The target is a DUF4365 domain-containing protein from Flavobacterium.

Target sequence: MNEIHLIKKIQLGKNSFPAENFYSKLNFSFYCGNGGIKHEVILSFETSVFLKDLIENGQITIETLAKHQVSKLENLKNDANLFFYRYQLLHPKECNNTYLIIFHIDEYREYWSFFIYGIFEIEPLTNIKTLHKNSL

Starting minibinder sequence: MKALRYNMKEMGIDEADSDRIVDLFQKNPDGGDKEKLRKESGLSKSQFVFLWKVFRHEYRRLQRQ

A model of the two together, with the target as the first chain:
Amino acid sequence: MNEIHLIKKIQLGKNSFPAENFYSKLNFSFYCGNGGIKHEVILSFETSVFLKDLIENGQITIETLAKHQVSKLENLKNDANLFFYRYQLLHPKECNNTYLIIFHIDEYREYWSFFIYGIFEIEPLTNIKTLHKNSL
Amino acid sequence: MKALRYNMKEMGIDEADSDRIVDLFQKNPDGGDKEKLRKESGLSKSQFVFLWKVFRHEYRRLQRQ
């Protein structure tokens, strides 16, 4: 099983976005750290996978996430909201980089929102199918 | 209950258990004693917190139509 190695966190100007409901899709864009190339991605529950799966499969550790300033997730193992945290992989056509996007979509008193905990450039994966079998 | 079933499948819950849990939730839409409901469903605490929110969202949406 391939461990995910984070290279760097992409700087974001805004990390919280309103959503209409559970089925909402967020069309989000960010710039590649190495060349200023713009990447686009659609975030949703339907296109994402439970973050816990990466941790339980041993592909990333909570220590690694905390080291890259995702400290809100330090106690994810014991968090009652464990299944609200999701991830997506992005393999943009514009470059050879692979990105890991960690986010949630949740509701508070009928107000829905997307919250992006981080976008990370990662080292190339040799077993991409292992990550995708849980995202059907 | 499309989203509810989708997320149960993603959690590895088989179709028979998913059918049973959906039926159980629909028969108790206000929840009542949630710990008793969770135990009857066989869901862990974190599974229940998430799946119940999905259920409540879909249930309320259907009633507003």

Every statement about binding here derives from a prediction of the interface, so structures and outcomes alike are computed rather than measured.

The first variant combines the binder swaps K2R, N7F and F50L, and the modelled interface improves. In helix 1 of the binder, K2 and N7 only graze the target, whereas R2 rests on target Y23 and forms a salt bridge with target E46, and F7 packs against target F45 and F50. In helix 4, the smaller L50 gives up target F45 but keeps target F50, F83 and F84. Better coverage of this aromatic patch plausibly helps, although no single swap can take the credit. All three are carried into the running best.

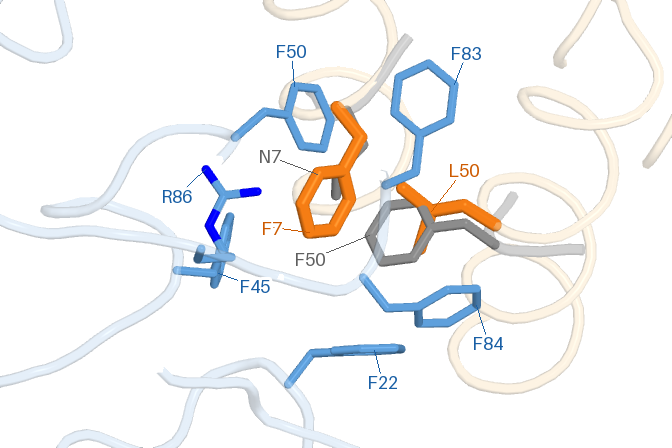
Binder swaps F50L and N7F, with old side chains in gray, new ones in orange, and target F22, F45, F50, F83, F84 and R86 in blue. Throughout, dashed lines are the polar contacts of just the one model drawn; the text follows the consensus of the predictions, so the two can differ.

With L50V in helix 4, predicted affinity falls sharply. The leucine lies against target F50, F83 and F84, while the valine variant cannot be placed on the target with confidence. Valine is shorter and branches next to the backbone, so it may fail to reach these rings and may also suit the helix less well. Leucine stays.

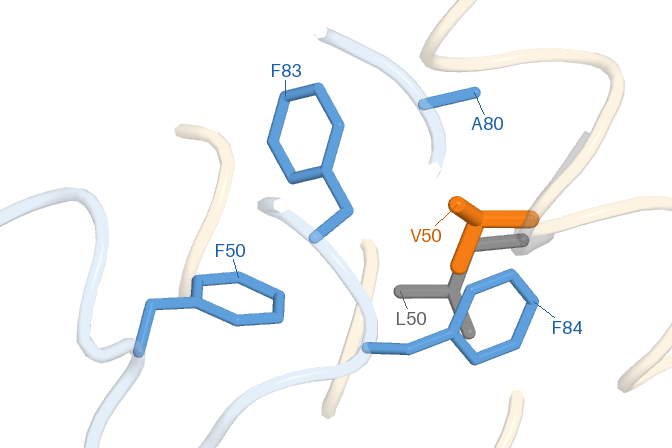
The binder's L50V swap beside target F50, A80, F83 and F84.

R2I, in helix 1, is disfavored by the calculation. Isoleucine still touches target Y23 but cannot make the arginine's salt bridge with target E46, and binder F7 loses its contact with target F45. Either the missing charge or the branched shape could be responsible, and the running best keeps R2.

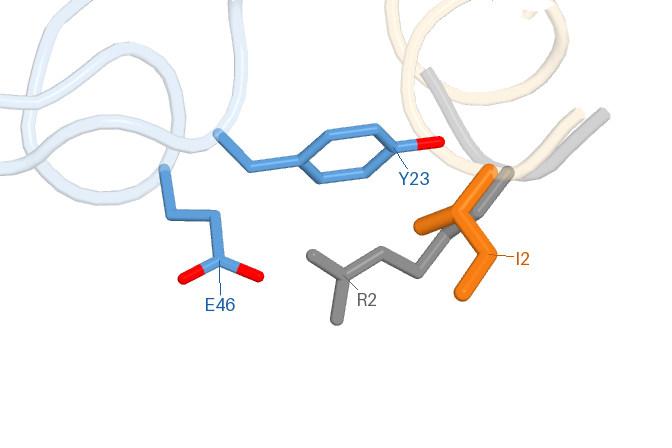
R2I on the binder, shown with target Y23 and E46.

The next variant carries E10M in helix 1, and the modelled interface deteriorates greatly. Although binder E10 sits near the like-charged target D53, it forms a salt bridge with target R86, packs against target F50 and hydrogen-bonds to that residue's backbone. With methionine, no reliable binding arrangement emerges. The glutamate's polar interactions appear to outweigh any repulsion, and it is retained.

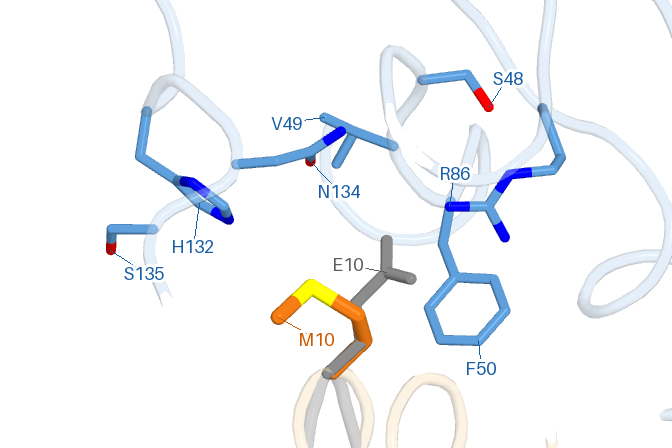
The E10M variant laid onto the earlier design's pose, with target residues including V49, F50 and R86.

Predicted affinity drops steeply with F7M. The binder's phenylalanine spans target F45 and F50, but methionine holds only F45. Binder E10 also moves out of range of target D53, without evident benefit. A flexible chain seems a poor substitute for a broad ring that can meet both aromatic neighbors, so F7 remains.

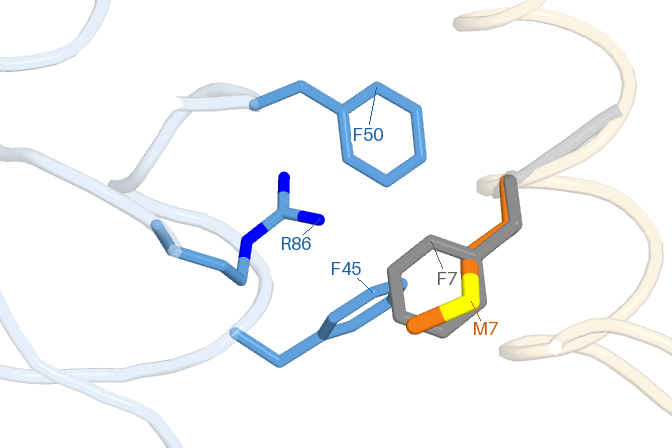
Binder F7M with target F45, F50 and R86.

K9T in helix 1, together with Q47V and R61K in helix 4, is strongly disfavored by the calculation. In the running best, K9 just brushes target L136, Q47 rests on target F83, and R61 lies against target Y23. The variant has no trustworthy pose from which to read new contacts, and the loss cannot be assigned to any one swap. None is kept.

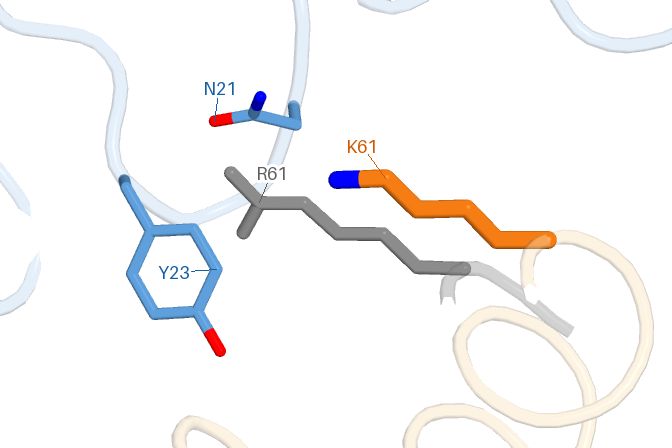
The binder's R61K swap near target N21 and Y23.

When F7E, S46F and R61M are made together, predicted affinity falls far below that of the running best. Beforehand, binder F7 contacts target F45 and F50, S46 in helix 4 fits against target D79, A80 and F83, and R61 meets target Y23. Afterward, the binder's placement is uncertain. A carboxylate among aromatic rings is likely to be costly, and a phenylalanine could crowd the serine's site, but these effects are not separated here. The variant is dropped.

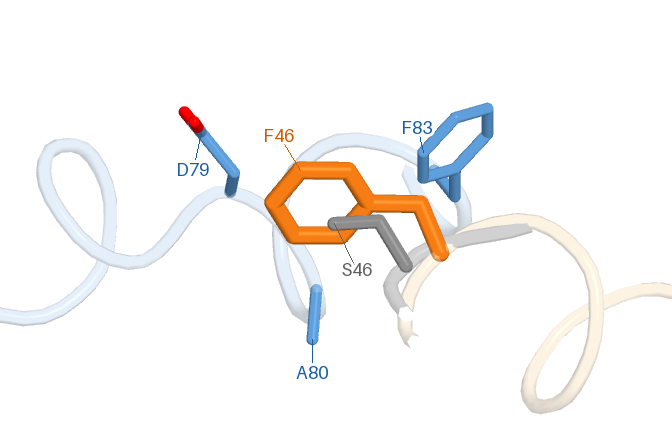
S46F on the binder, alongside target D79, A80 and F83.

The modelled interface deteriorates with A3Q in helix 1. Alanine touches target Y23 and F45, whereas glutamine touches target F22 and Y23. Nearby, target E46 loses its salt bridge to binder R2 as well as its packing and backbone hydrogen bond with binder Y6. A new contact between binder S46 and target L82 does not compensate. The polar amide may sit poorly among the rings and unsettle its neighbors, and the running best is unchanged.

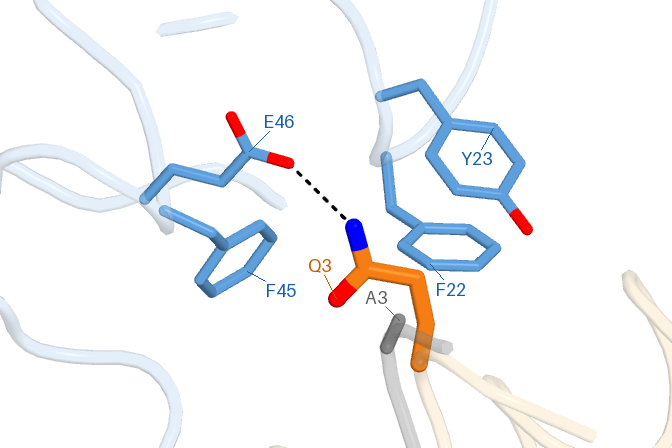
Binder A3Q among target F22, Y23, F45 and E46.

K53E reverses a charge in helix 4 and is heavily disfavored by the calculation. The lysine lies along target F84, pairs with target D106 and donates a hydrogen bond to the backbone of target E107. Glutamate can reproduce neither polar interaction and would probably be repelled by this acidic stretch, which fits the absence of a dependable pose. K53 is kept.

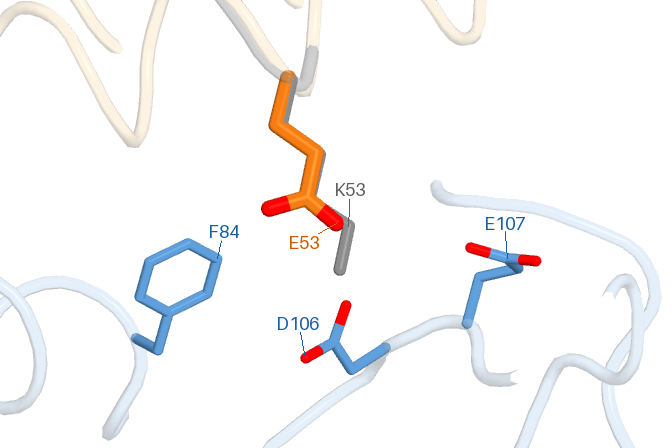
The K53E variant superimposed on the earlier design's pose, with target F84, D106 and E107.

R2M leaves predicted affinity about where it was. Like isoleucine, methionine keeps the contact with target Y23 and gives up the salt bridge with target E46. That bridge therefore seems dispensable, and the earlier loss with isoleucine more likely reflects shape, since arginine and methionine are both long and flexible. With no clear gain, the running best retains R2.

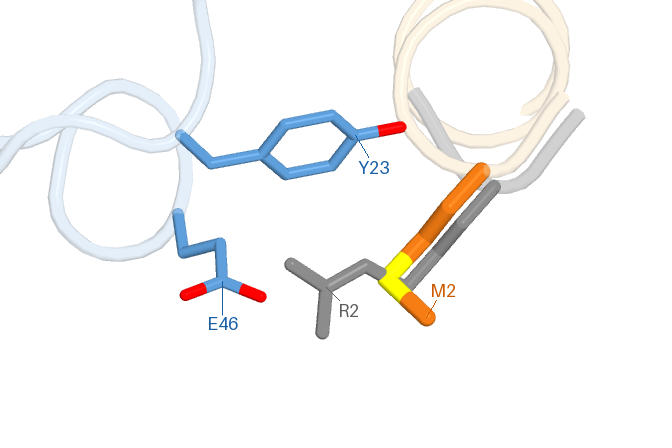
The binder's R2M swap next to target Y23 and E46.

With Y6R in helix 1, predicted affinity falls. Arginine reproduces the tyrosine's packing against target F45 and E46 and its hydrogen bond to the E46 backbone. Elsewhere, binder F7 gains target F22, while binder S46 and V49 lose target D79 and A80, respectively. The local contacts do not explain the result, though a charged group may be a poorer neighbor for target F45 than a ring. The swap is not adopted.

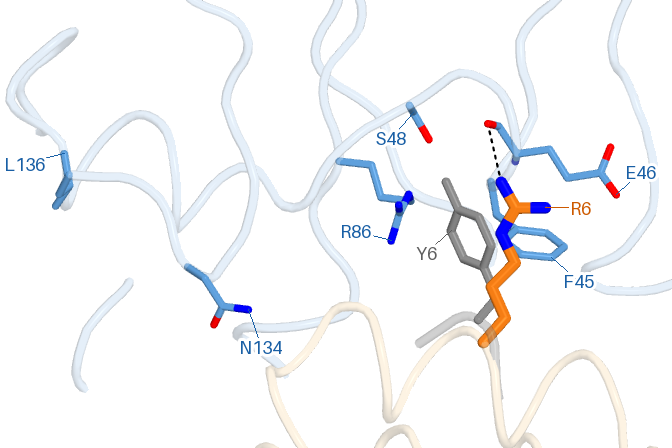
Y6R on the binder, with target residues including F45, E46, S48 and R86.

At the same position, Y6F is favored by the calculation. Phenylalanine keeps the packing against target F45 and E46 but, lacking the hydroxyl, loses the backbone hydrogen bond. The adjacent binder F7 gains a contact with target R86. The ring thus appears to be the useful part of the side chain, and the hydrogen bond may not repay the cost of taking the hydroxyl out of water. F6 joins the running best.

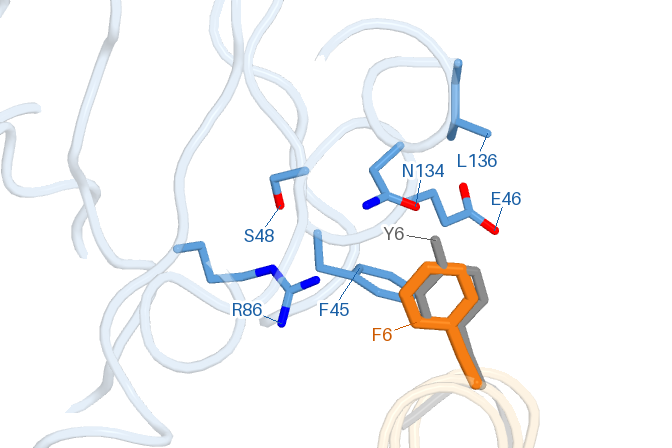
Binder Y6F and its target surroundings, including F45, E46, S48 and R86.

F7V makes the modelled interface deteriorate severely. The phenylalanine reaches target F45, F50 and R86, whereas valine contacts target F22 and F45. Binder A3 also parts from target F45, and binder E10 loses its hydrogen bond to the backbone of target F50, although binder S46 gains one to the backbone of target A80. As with methionine, the failure to cover target F50 is a likely cause, and F7 stays.

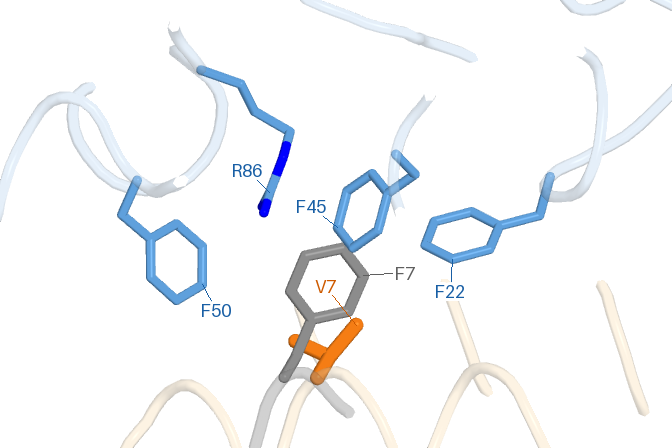
The binder's F7V swap with target F22, F45, F50 and R86.

A variant bearing F6Y, E10I and K53N shows a large fall in predicted affinity. F6Y restores the less favored tyrosine at the site facing target F45 and E46. E10I removes the glutamate that touches target V49 and F50 and pairs with target R86, and K53N removes the lysine that engages target F84, D106 and E107. The resulting complex is too uncertain to interpret. Losing the charges is a plausible cause, given the earlier single swaps at these positions, but each swap's share is unknown. All three are discarded.

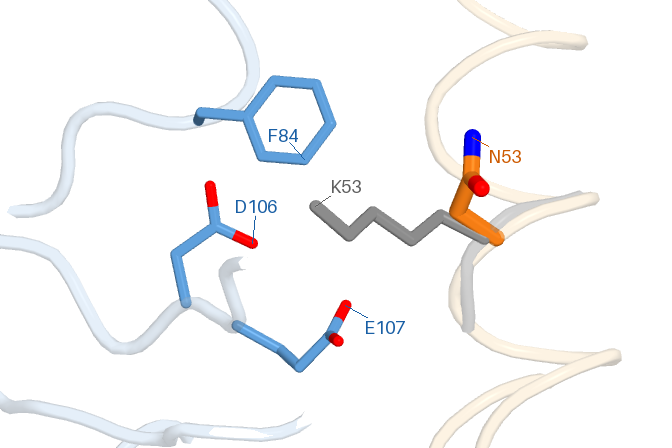
Binder K53N with target F84, D106 and E107, the variant being laid onto the earlier design's pose.

The combination of F6Y, M11F and V54I is strongly disfavored by the calculation. In the running best, F6 meets target F45 and E46, M11 in helix 1 meets target F50 and F83, and V54 in helix 4 meets target F22. No convincing pose is found for the variant. Each swap adds bulk, so overcrowding is possible, although none can be blamed individually. The running best stands.

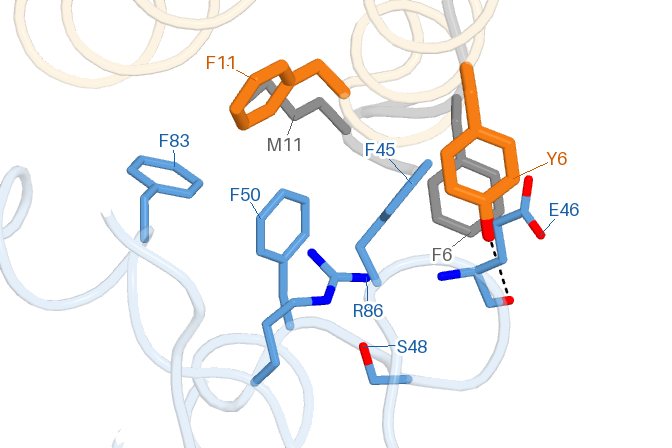
Binder swaps F6Y and M11F, with target F45, E46, S48, F50, F83 and R86.

F7M is made again, now alongside F6, and predicted affinity once more falls sharply. Methionine only skims target F45, F50 and R86, all of which the ring packs against. Binder E10 loses its hydrogen bond to the backbone of target F50, and binder R61 leaves target Y23, which gains a hydrogen bond to the backbone of binder A3. The preference for phenylalanine at position 7 holds with either aromatic neighbor, and F7 is retained.

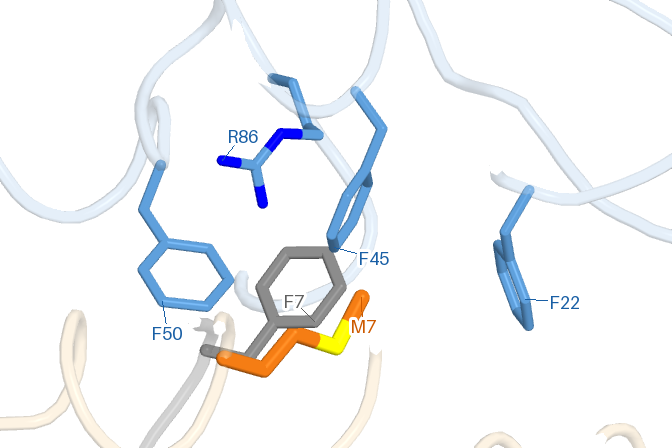
F7M on the binder, drawn with target F22, F45, F50 and R86.

With A3M, predicted affinity rises. Where alanine touches target Y23 and F45, methionine extends to target F22, F45 and W112. Binder R2 trades its salt bridge with target E46 for a hydrogen bond to target Y23, while binder F6 gains target F22 and binder K53 packs against target E107. Binder F7 and H57 lose target R86 and F22, respectively. Unlike the similarly sized glutamine, methionine is nonpolar, which probably lets it settle among these rings. M3 is carried forward in the running best.

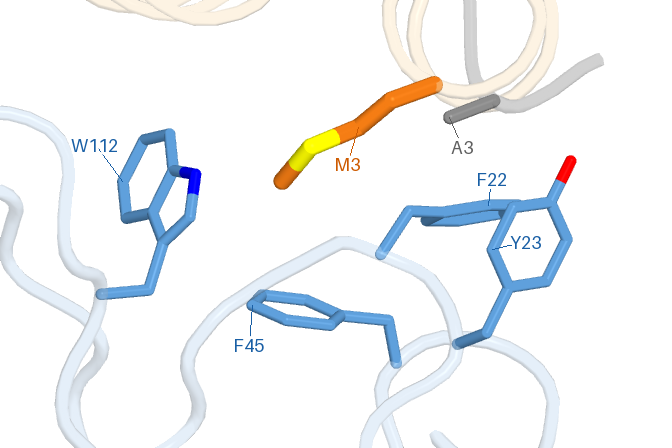
Binder A3M among target F22, Y23, F45 and W112.

The modelled interface deteriorates greatly with M3Y. Tyrosine keeps target F22 but exchanges target F45 and W112 for Y23 and E46, hydrogen-bonding to the latter. Binder R2 switches back from its hydrogen bond with target Y23 to its salt bridge with target E46, and binder F6 and E10 lose target F22 and V49, respectively. The rigid ring apparently cannot follow the methionine's path toward target W112, and its hydrogen bond does not make up the difference. M3 remains.

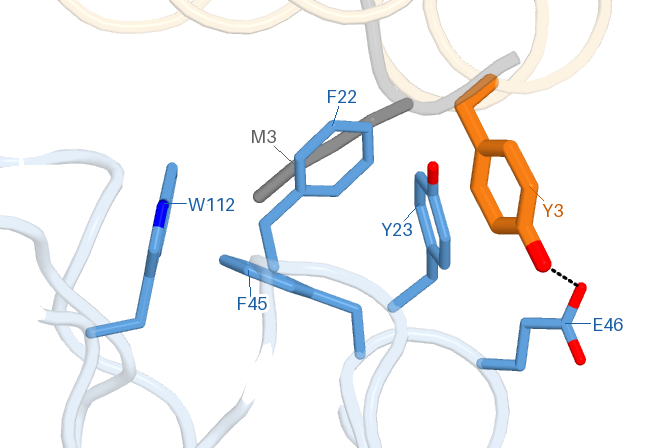
The binder's M3Y swap with target F22, Y23, F45, E46 and W112.

Q47E, in helix 4, is essentially neutral in the calculation. Glutamate rests on target F83 as glutamine does, suggesting that this contact depends more on shape than on charge. Binder R60 loses its salt bridge with target E110 at little apparent cost. The running best keeps Q47.

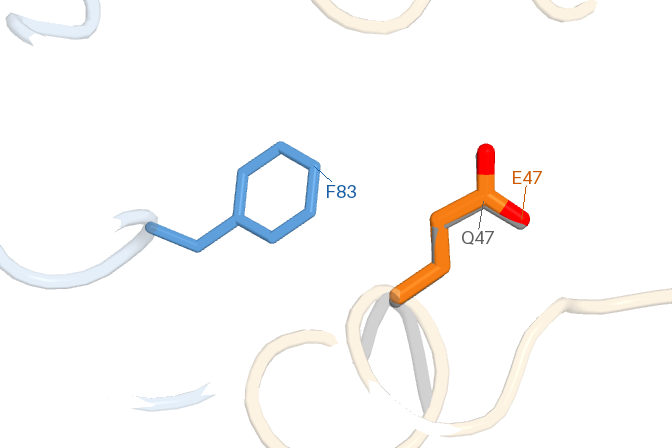
Q47E on the binder, beside target F83.

The best design overall carries K2R, A3M, Y6F, N7F and F50L. Its interface is modelled with confidence, and its predicted affinity is far above that of the starting design.

Final sequence: MRMLRFFMKEMGIDEADSDRIVDLFQKNPDGGDKEKLRKESGLSKSQFVLLWKVFRHEYRRLQRQ

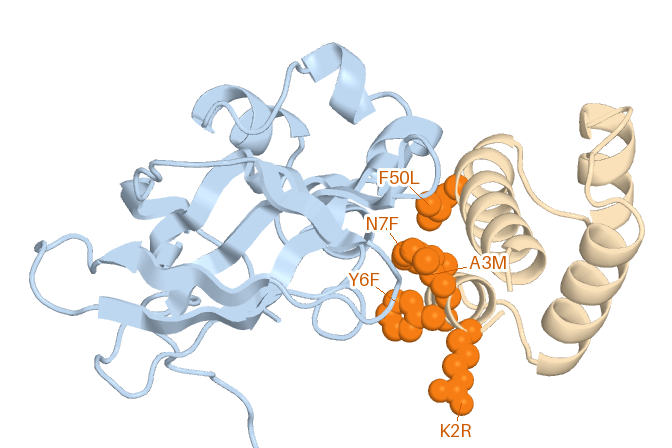
The whole final complex, with the target in pale blue, the binder in pale orange, and side chains that differ from the start as orange spheres.

Against this target, the predictions favor a binder whose helices 1 and 4 cover the aromatic surface of target F22, F45, F50, F83, F84 and W112 with nonpolar side chains of suitable shape. Binder position 7 does best with phenylalanine, which spans target F45 and F50 as methionine and valine do not. Position 3 favors a flexible methionine reaching target W112 over alanine, glutamine or tyrosine, and position 6 favors phenylalanine over tyrosine or arginine, even at the price of a hydrogen bond. At position 50, leucine is strongly preferred to valine. Binder M11, S46, V49 and V54 complete the packing, though none is tested alone.

The predictions also favor keeping a glutamate at binder position 10, opposite target R86, and a lysine at position 53, opposite target D106. Other salt bridges, from binder R2 and R60, appear less important. Position 2 accepts arginine or methionine against target Y23, and position 47 accepts glutamine or glutamate against target F83. The changes to avoid, by these calculations, are removing or reversing the charges at positions 10 and 53, placing side chains that branch near the backbone at positions 2, 7 and 50, and introducing polar groups at positions 3 and 6, where the target offers aromatic rings.